Side-chain swaps in a minibinder against a TonB C-terminal domain-containing protein

The target is a TonB C-terminal domain-containing protein from Stenotrophomonas.

Target sequence: MQRIDCLQAATPSEEAEEAVQKAAYVEAIRAQVLAQWVKPYTVHRGQLCPVMIHQAPGGHVIQFKVEAPCEFEAEGMNSLERAVLASSPLPYYGFEQVFSPRIRLRFLAE

Starting binder sequence: QKKKEKFLKMTAKYFALIYKAIRNGDFAKAYELATGFAKFLRKNGASPEFIKLVYNFILYYMRKYKKKKKKQ

Modelled complex:
Amino acid sequence: MQRIDCLQAATPSEEAEEAVQKAAYVEAIRAQVLAQWVKPYTVHRGQLCPVMIHQAPGGHVIQFKVEAPCEFEAEGMNSLERAVLASSPLPYYGFEQVFSPRIRLRFLAE
Amino acid sequence: QKKKEKFLKMTAKYFALIYKAIRNGDFAKAYELATGFAKFLRKNGASPEFIKLVYNFILYYMRKYKKKKKKQ
């Protein structure tokens, strides 16, 4: 649980370790998408675009959605969608215990 | 509470930098970052067993990327 509703001591290392595993998973997904992304000229350094990826077990992409606010223009959004679809199946092996059917990512243009 | 947020932010940043180095084929940089990350995790109370598991995640992904680049 991300929220702690009562005053308490720091959570045990198990919670921290799960958070580290989840970070590895999310960042591996982002890395795989970025490897497929052909960035168009309309996307400029520093622009940020949040997205949601809906997937089945095994990393199979079901749906991609750009979330507001996204600083990319339509061409940038479409190119990112193509990269996400081309990345399917997303990383799954070794991440089964931290798998999520809905993944929110932010893409920062470099 | 603030310490937890800083830990999570730094963890995500380390993975982002490591995977970027791997994606760019800079495996020497990826190993350097992984070493720094291990020191960071140790400082924050992570067990040696967990640190080894994190190394295995990074090595697995690095090997996967090496194979993928060869198939291009």

All structures and outcomes are computed rather than measured, with each effect judged by comparing predicted interfaces.

The first variant changes binder tyrosine 19 to histidine. In helix 1, Tyr19 lies against target Glu27, Ala28 and Ala31 and hydrogen bonds to the backbone of target Ala24. The variant ranks far lower than the starting sequence, which remains the working design. No reliable binding pose emerges, perhaps because the shorter, more polar histidine cannot cover the small alanine side chains as tyrosine does.

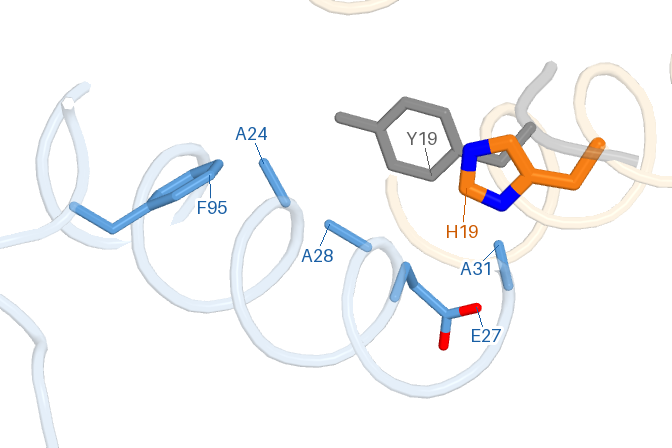
Binder tyrosine 19 (gray) to histidine (orange), with target Ala24, Glu27, Ala28, Ala31 and Phe95 in blue. In every panel, a dashed line is a polar contact in that particular model; the text follows the consensus of the predictions, so the two can differ.

One helical turn earlier, binder Phe15 rests on target Val20, Ala23, Ala24 and Glu27. With the swap of phenylalanine 15 to methionine, predicted affinity falls sharply, and the binder cannot be placed with confidence. Methionine is also hydrophobic, so this shallow, alanine-rich patch seems to need the breadth and rigidity of a ring.

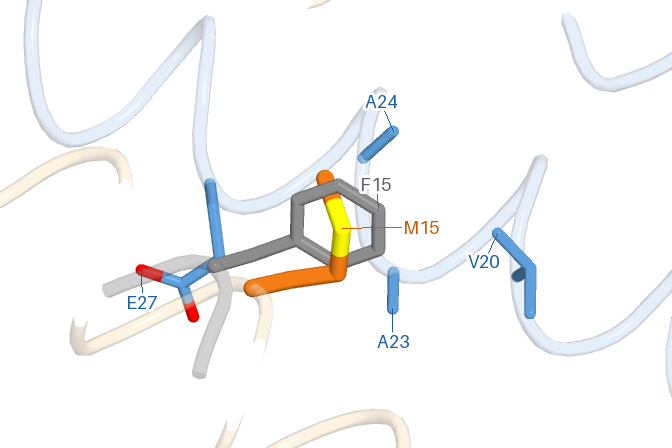
Binder phenylalanine 15 to methionine, beside target Val20, Ala23, Ala24 and Glu27.

In binder helix 3, swapping phenylalanine 50 to lysine replaces a ring that contacts target Glu17, Val20 and Gln21. Predicted binding is much weaker, and the arrangement of the complex becomes uncertain. Although target glutamates lie nearby, a positive charge apparently cannot make up for the lost nonpolar cover over Val20.

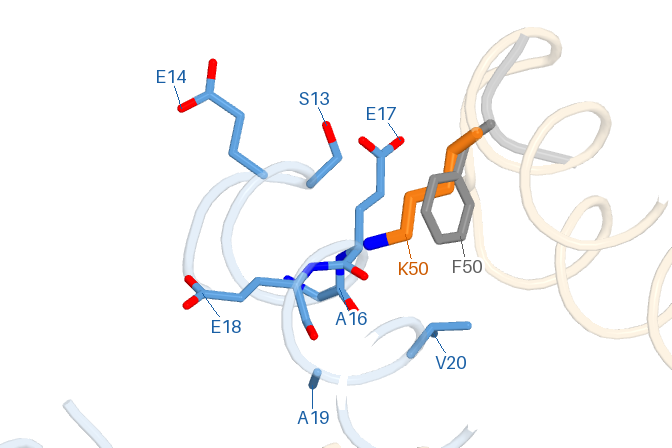
Binder phenylalanine 50 to lysine, overlaid on the earlier pose near target Glu14, Glu17, Glu18 and Val20.

The swap of phenylalanine 7 to valine falls early in binder helix 1, where the ring meets target Ala16 and Val20. This variant ranks far below the working design and has no dependable pose. Valine probably cannot reach the same surface, and its branched side chain is also less suited to a helix.

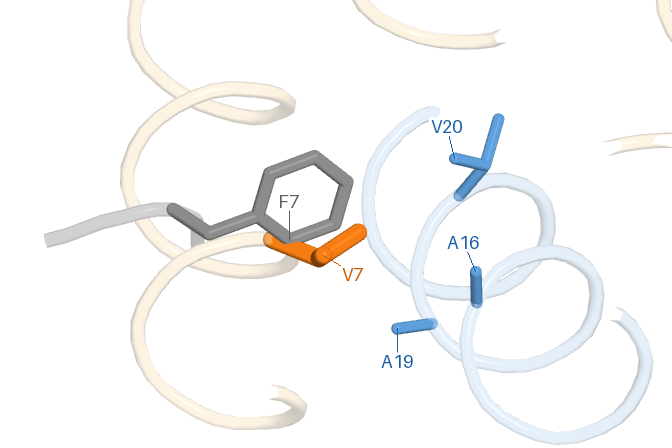
Binder phenylalanine 7 to valine, with target Ala16, Ala19 and Val20.

Another variant changes binder phenylalanine 50 to asparagine, at the position facing target Glu17, Val20 and Gln21. Predicted affinity decreases greatly, leaving no trustworthy placement from which to read contacts. A neutral polar residue thus fares as lysine does, suggesting that the cost lies in losing the hydrophobic ring.

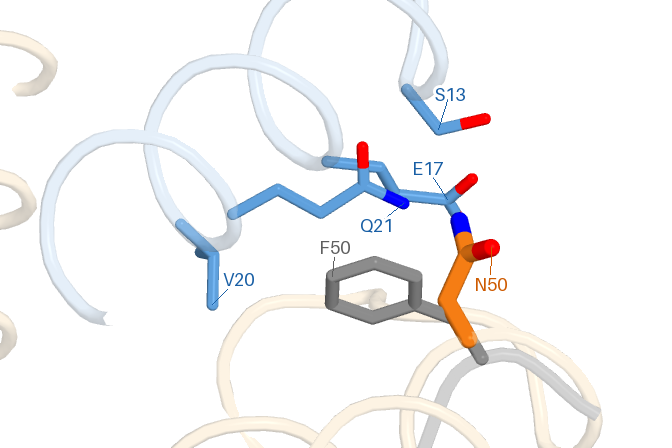
Binder phenylalanine 50 to asparagine, overlaid on the earlier pose with target Ser13, Glu17, Val20 and Gln21.

Further along helix 3, binder Phe57 meets Phe95 in a target loop. Swapping phenylalanine 57 to tryptophan makes predicted binding far weaker, and the pose is unresolved. The residue is still aromatic, so the likely difficulty is fitting the larger double ring into the space that phenylalanine occupies.

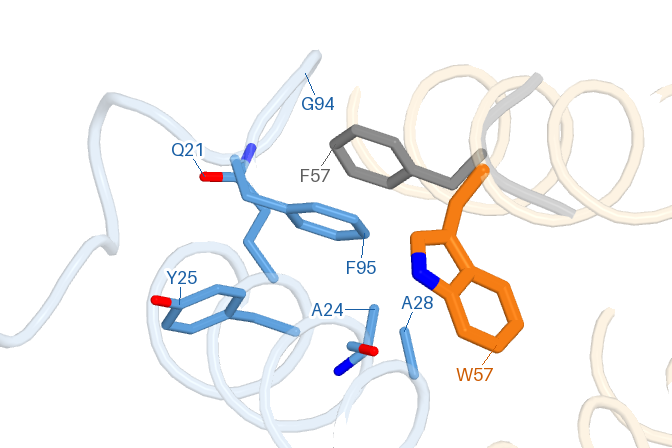
Binder phenylalanine 57 to tryptophan, superimposed on the earlier pose near target Ala24, Tyr25, Ala28 and Phe95.

The next swap is tyrosine 61 to glutamate, also in binder helix 3, where the tyrosine only grazes target Ala28 and Gln32. Predicted affinity rises sharply, and this variant becomes the working design. Glu61 has just a faint contact with target Ala28, but binder Arg23 gains a salt bridge to target Glu110. The benefit may therefore be indirect: removing a bulky, little-used ring or adding an acid to a lysine-rich binder could let the helices settle better.

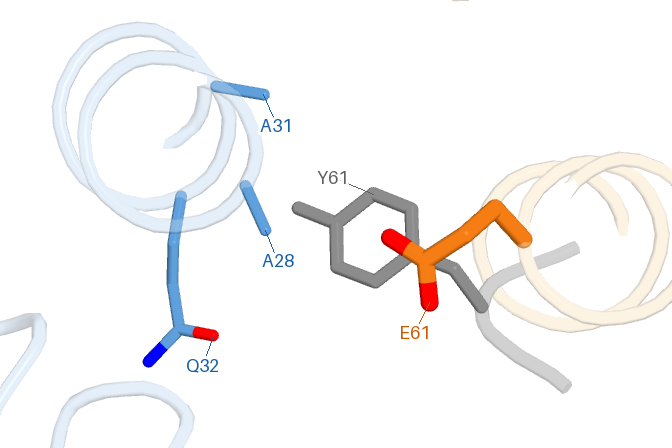
Binder tyrosine 61 to glutamate, with target Ala28, Ala31 and Gln32.

With Glu61 carried forward, a variant changes binder leucine 53 to phenylalanine, at a helix 3 position that brushes target Gln2. It ranks far lower. Phe53 makes no consistent target contact and the pose shifts, with binder Phe37 meeting target Val20 and the backbone of binder Ser47 hydrogen bonding to target Glu17. The extra bulk may disturb how the binder sits by more than these contacts repay.

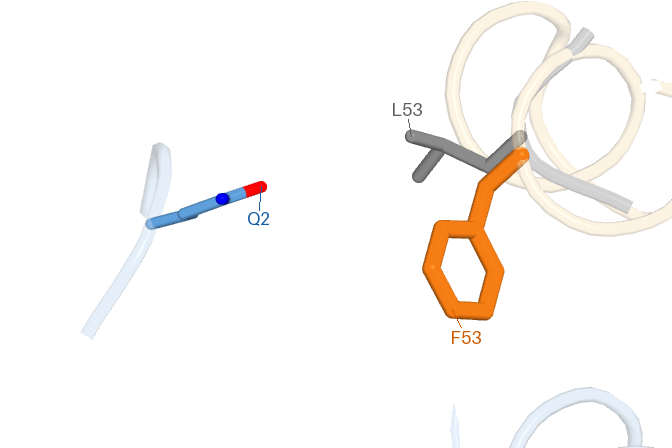
Binder leucine 53 to phenylalanine, with target Gln2.

Near the start of helix 1, binder Lys4 forms a salt bridge with target Glu15. On swapping lysine 4 to glutamate, predicted affinity falls steeply. Glu4 now places a negative charge close to Glu15, and this exchange of attraction for repulsion is the likely cause.

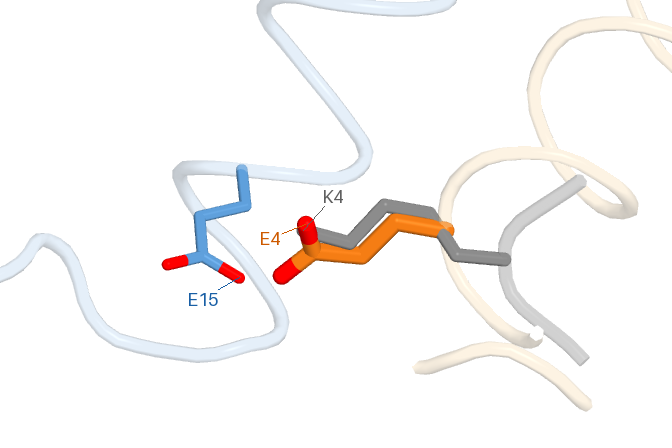
Binder lysine 4 to glutamate, with target Glu15.

The swap of binder tyrosine 19 to glutamate replaces a ring that, in the working design, lies across target Glu27, Ala28 and Ala31. Predicted binding is much weaker, with no convincing pose. Repulsion from Glu27 may contribute, but histidine is also poorly tolerated here, so loss of the broad tyrosine ring is the simpler shared explanation.

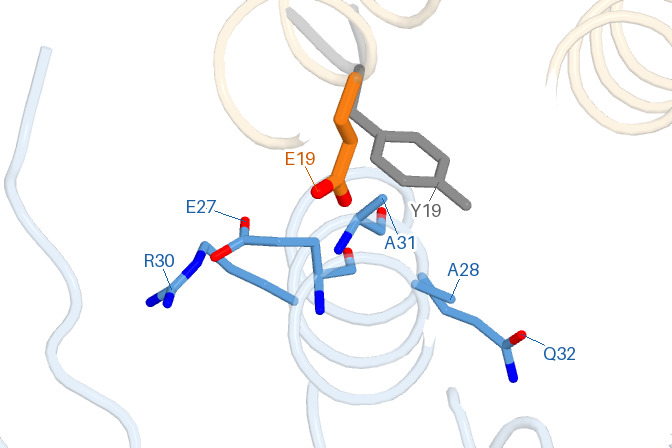
Binder tyrosine 19 to glutamate, overlaid on the earlier pose near target Glu27, Ala28, Arg30 and Ala31.

Binder Val54, in helix 3, makes only light contact with target Val20. Changing valine 54 to alanine gives a variant that ranks lower. Ala54 has no lasting contact with the target, although binder Phe37 reaches target Val20 and binder Ser47 hydrogen bonds to target Glu17. Valine probably helps fill the hydrophobic cluster around Val20, where alanine would leave a gap.

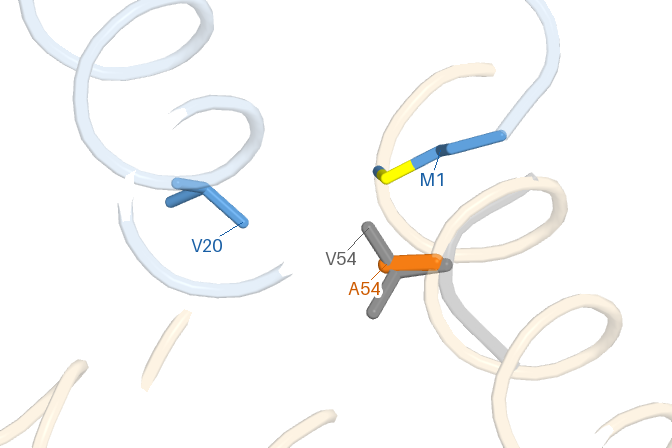
Binder valine 54 to alanine, with target Met1 and Val20.

In the binder loop before helix 3, the swap of alanine 46 to leucine alters a residue with no regular target contact. Predicted affinity increases, and Leu46 joins Glu61 in the working design. The leucine lies against target Ala16 and Glu17, while binder Val54 now sits firmly on target Val20. The longer nonpolar side chain appears to extend the buried patch toward the start of the target helix.

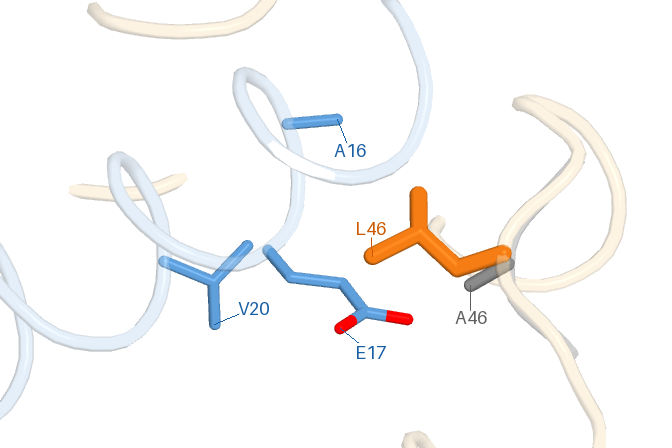
Binder alanine 46 to leucine, with target Ala16, Glu17 and Val20.

Late in helix 3, binder Tyr65 contacts target Ala31 and hydrogen bonds to the backbone of target Gln32. Swapping tyrosine 65 to phenylalanine removes only the hydroxyl. Predicted binding is weaker. Phe65 keeps no stable target contact, and binder Val54 loses its packing against target Val20, though binder Phe50 picks up target Gln21. The hydroxyl plausibly tethers this end of the helix and holds the ring in place.

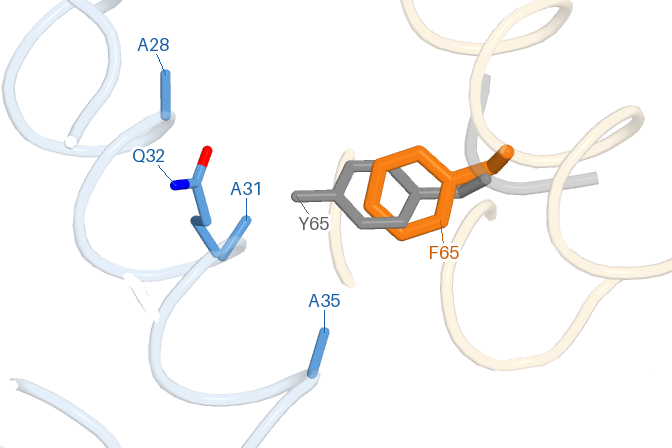
Binder tyrosine 65 to phenylalanine, with target Ala28, Ala31, Gln32 and Ala35.

Back in helix 1, a variant changes binder leucine 8 to tyrosine, where the leucine rests on target Ala19. Predicted affinity is essentially unchanged, and the working design keeps leucine. Tyr8 meets the same alanine, and binder Phe50 adds a contact with target Gln21. This position seems to have room for a larger side chain without gaining from it.

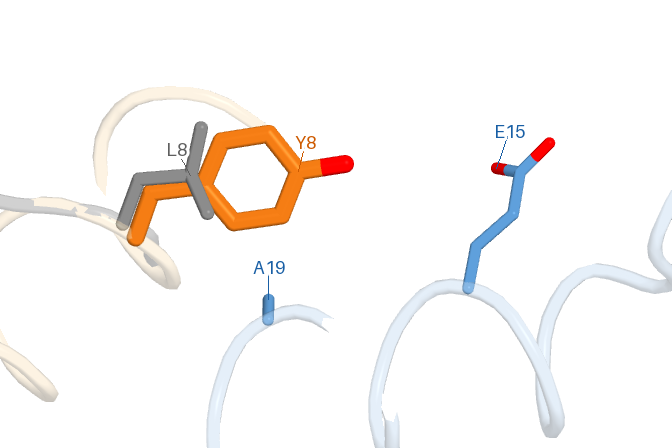
Binder leucine 8 to tyrosine, with target Glu15 and Ala19.

The swap of serine 47 to tyrosine lies in the binder loop, where serine just reaches target Glu17. The variant ranks far lower, and its position on the target is uncertain. So slight an original contact does not explain the result. Serine often caps the start of a helix, and a bulky ring might disrupt that role or crowd the target.

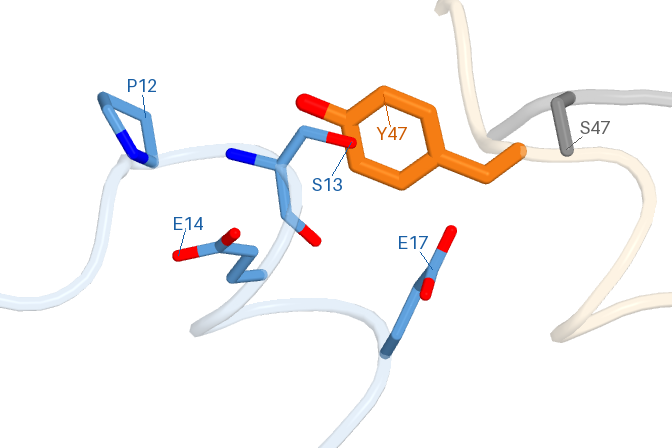
Binder serine 47 to tyrosine, superimposed on the earlier pose with target Pro12, Ser13, Glu14 and Glu17.

The swap of binder phenylalanine 50 to asparagine is then made with Leu46 and Glu61 present, where the ring covers target Glu17 and Val20. Predicted affinity decreases greatly. Asn50 touches Glu17 and hydrogen bonds to it but no longer covers Val20, and the salt bridge from binder Lys4 to target Glu15 is lost. A hydrogen bond appears to be a poor substitute for nonpolar packing here, consistent with both earlier swaps at this position.

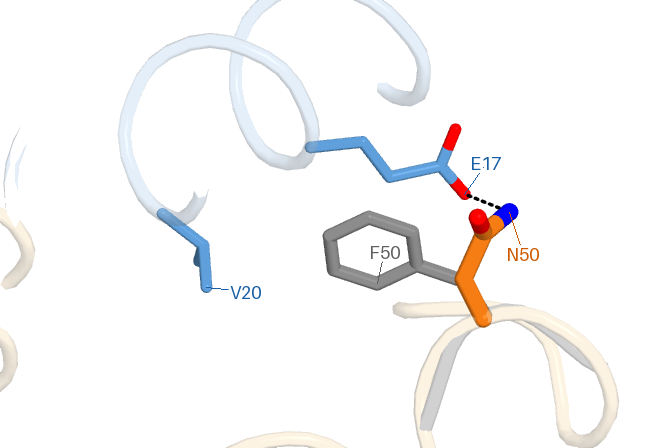
Binder phenylalanine 50 to asparagine, with target Glu17 and Val20.

The best design overall carries two swaps, tyrosine 61 to glutamate and alanine 46 to leucine. It ranks far higher than the starting binder, and its interface is predicted with confidence.

Final binder sequence: QKKKEKFLKMTAKYFALIYKAIRNGDFAKAYELATGFAKFLRKNGLSPEFIKLVYNFILYEMRKYKKKKKKQ

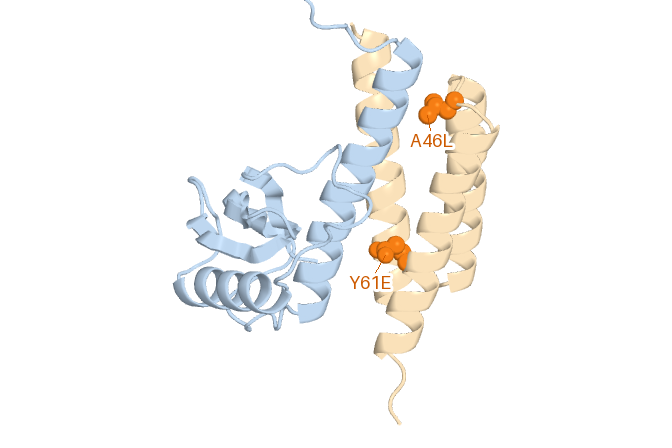
The final complex, with the target pale blue, the binder pale orange, and binder Leu46 and Glu61 as orange spheres.

The predictions favor a binder that lays broad hydrophobic side chains along the alanine-rich helical face of the target, from Ala16 to Ala31. Target Val20 is the focus, surrounded by binder Phe7, Thr11, Phe15, Phe50 and Val54, with Leu46 extending the patch over target Ala16 and Glu17. Phenylalanine is preferred over the alternatives tried at binder positions 7, 15 and 50, and at 57, which meets target Ala24 and Phe95. Tyrosine is favored at binder position 19, apparently for its ring, and at 65, where its hydroxyl reaches the target backbone. Binder position 8 accepts either leucine or tyrosine.

At the two ends of the interface, the favored design pairs positive side chains with target acids, binder Lys4 with Glu15 and binder Arg23 with Glu110, and it has glutamate in place of tyrosine at binder position 61. The predictions argue against shrinking the binder residues around target Val20, trading the central rings for polar or charged groups, placing an acid opposite target Glu15, and adding bulk at binder positions 47, 53 or 57.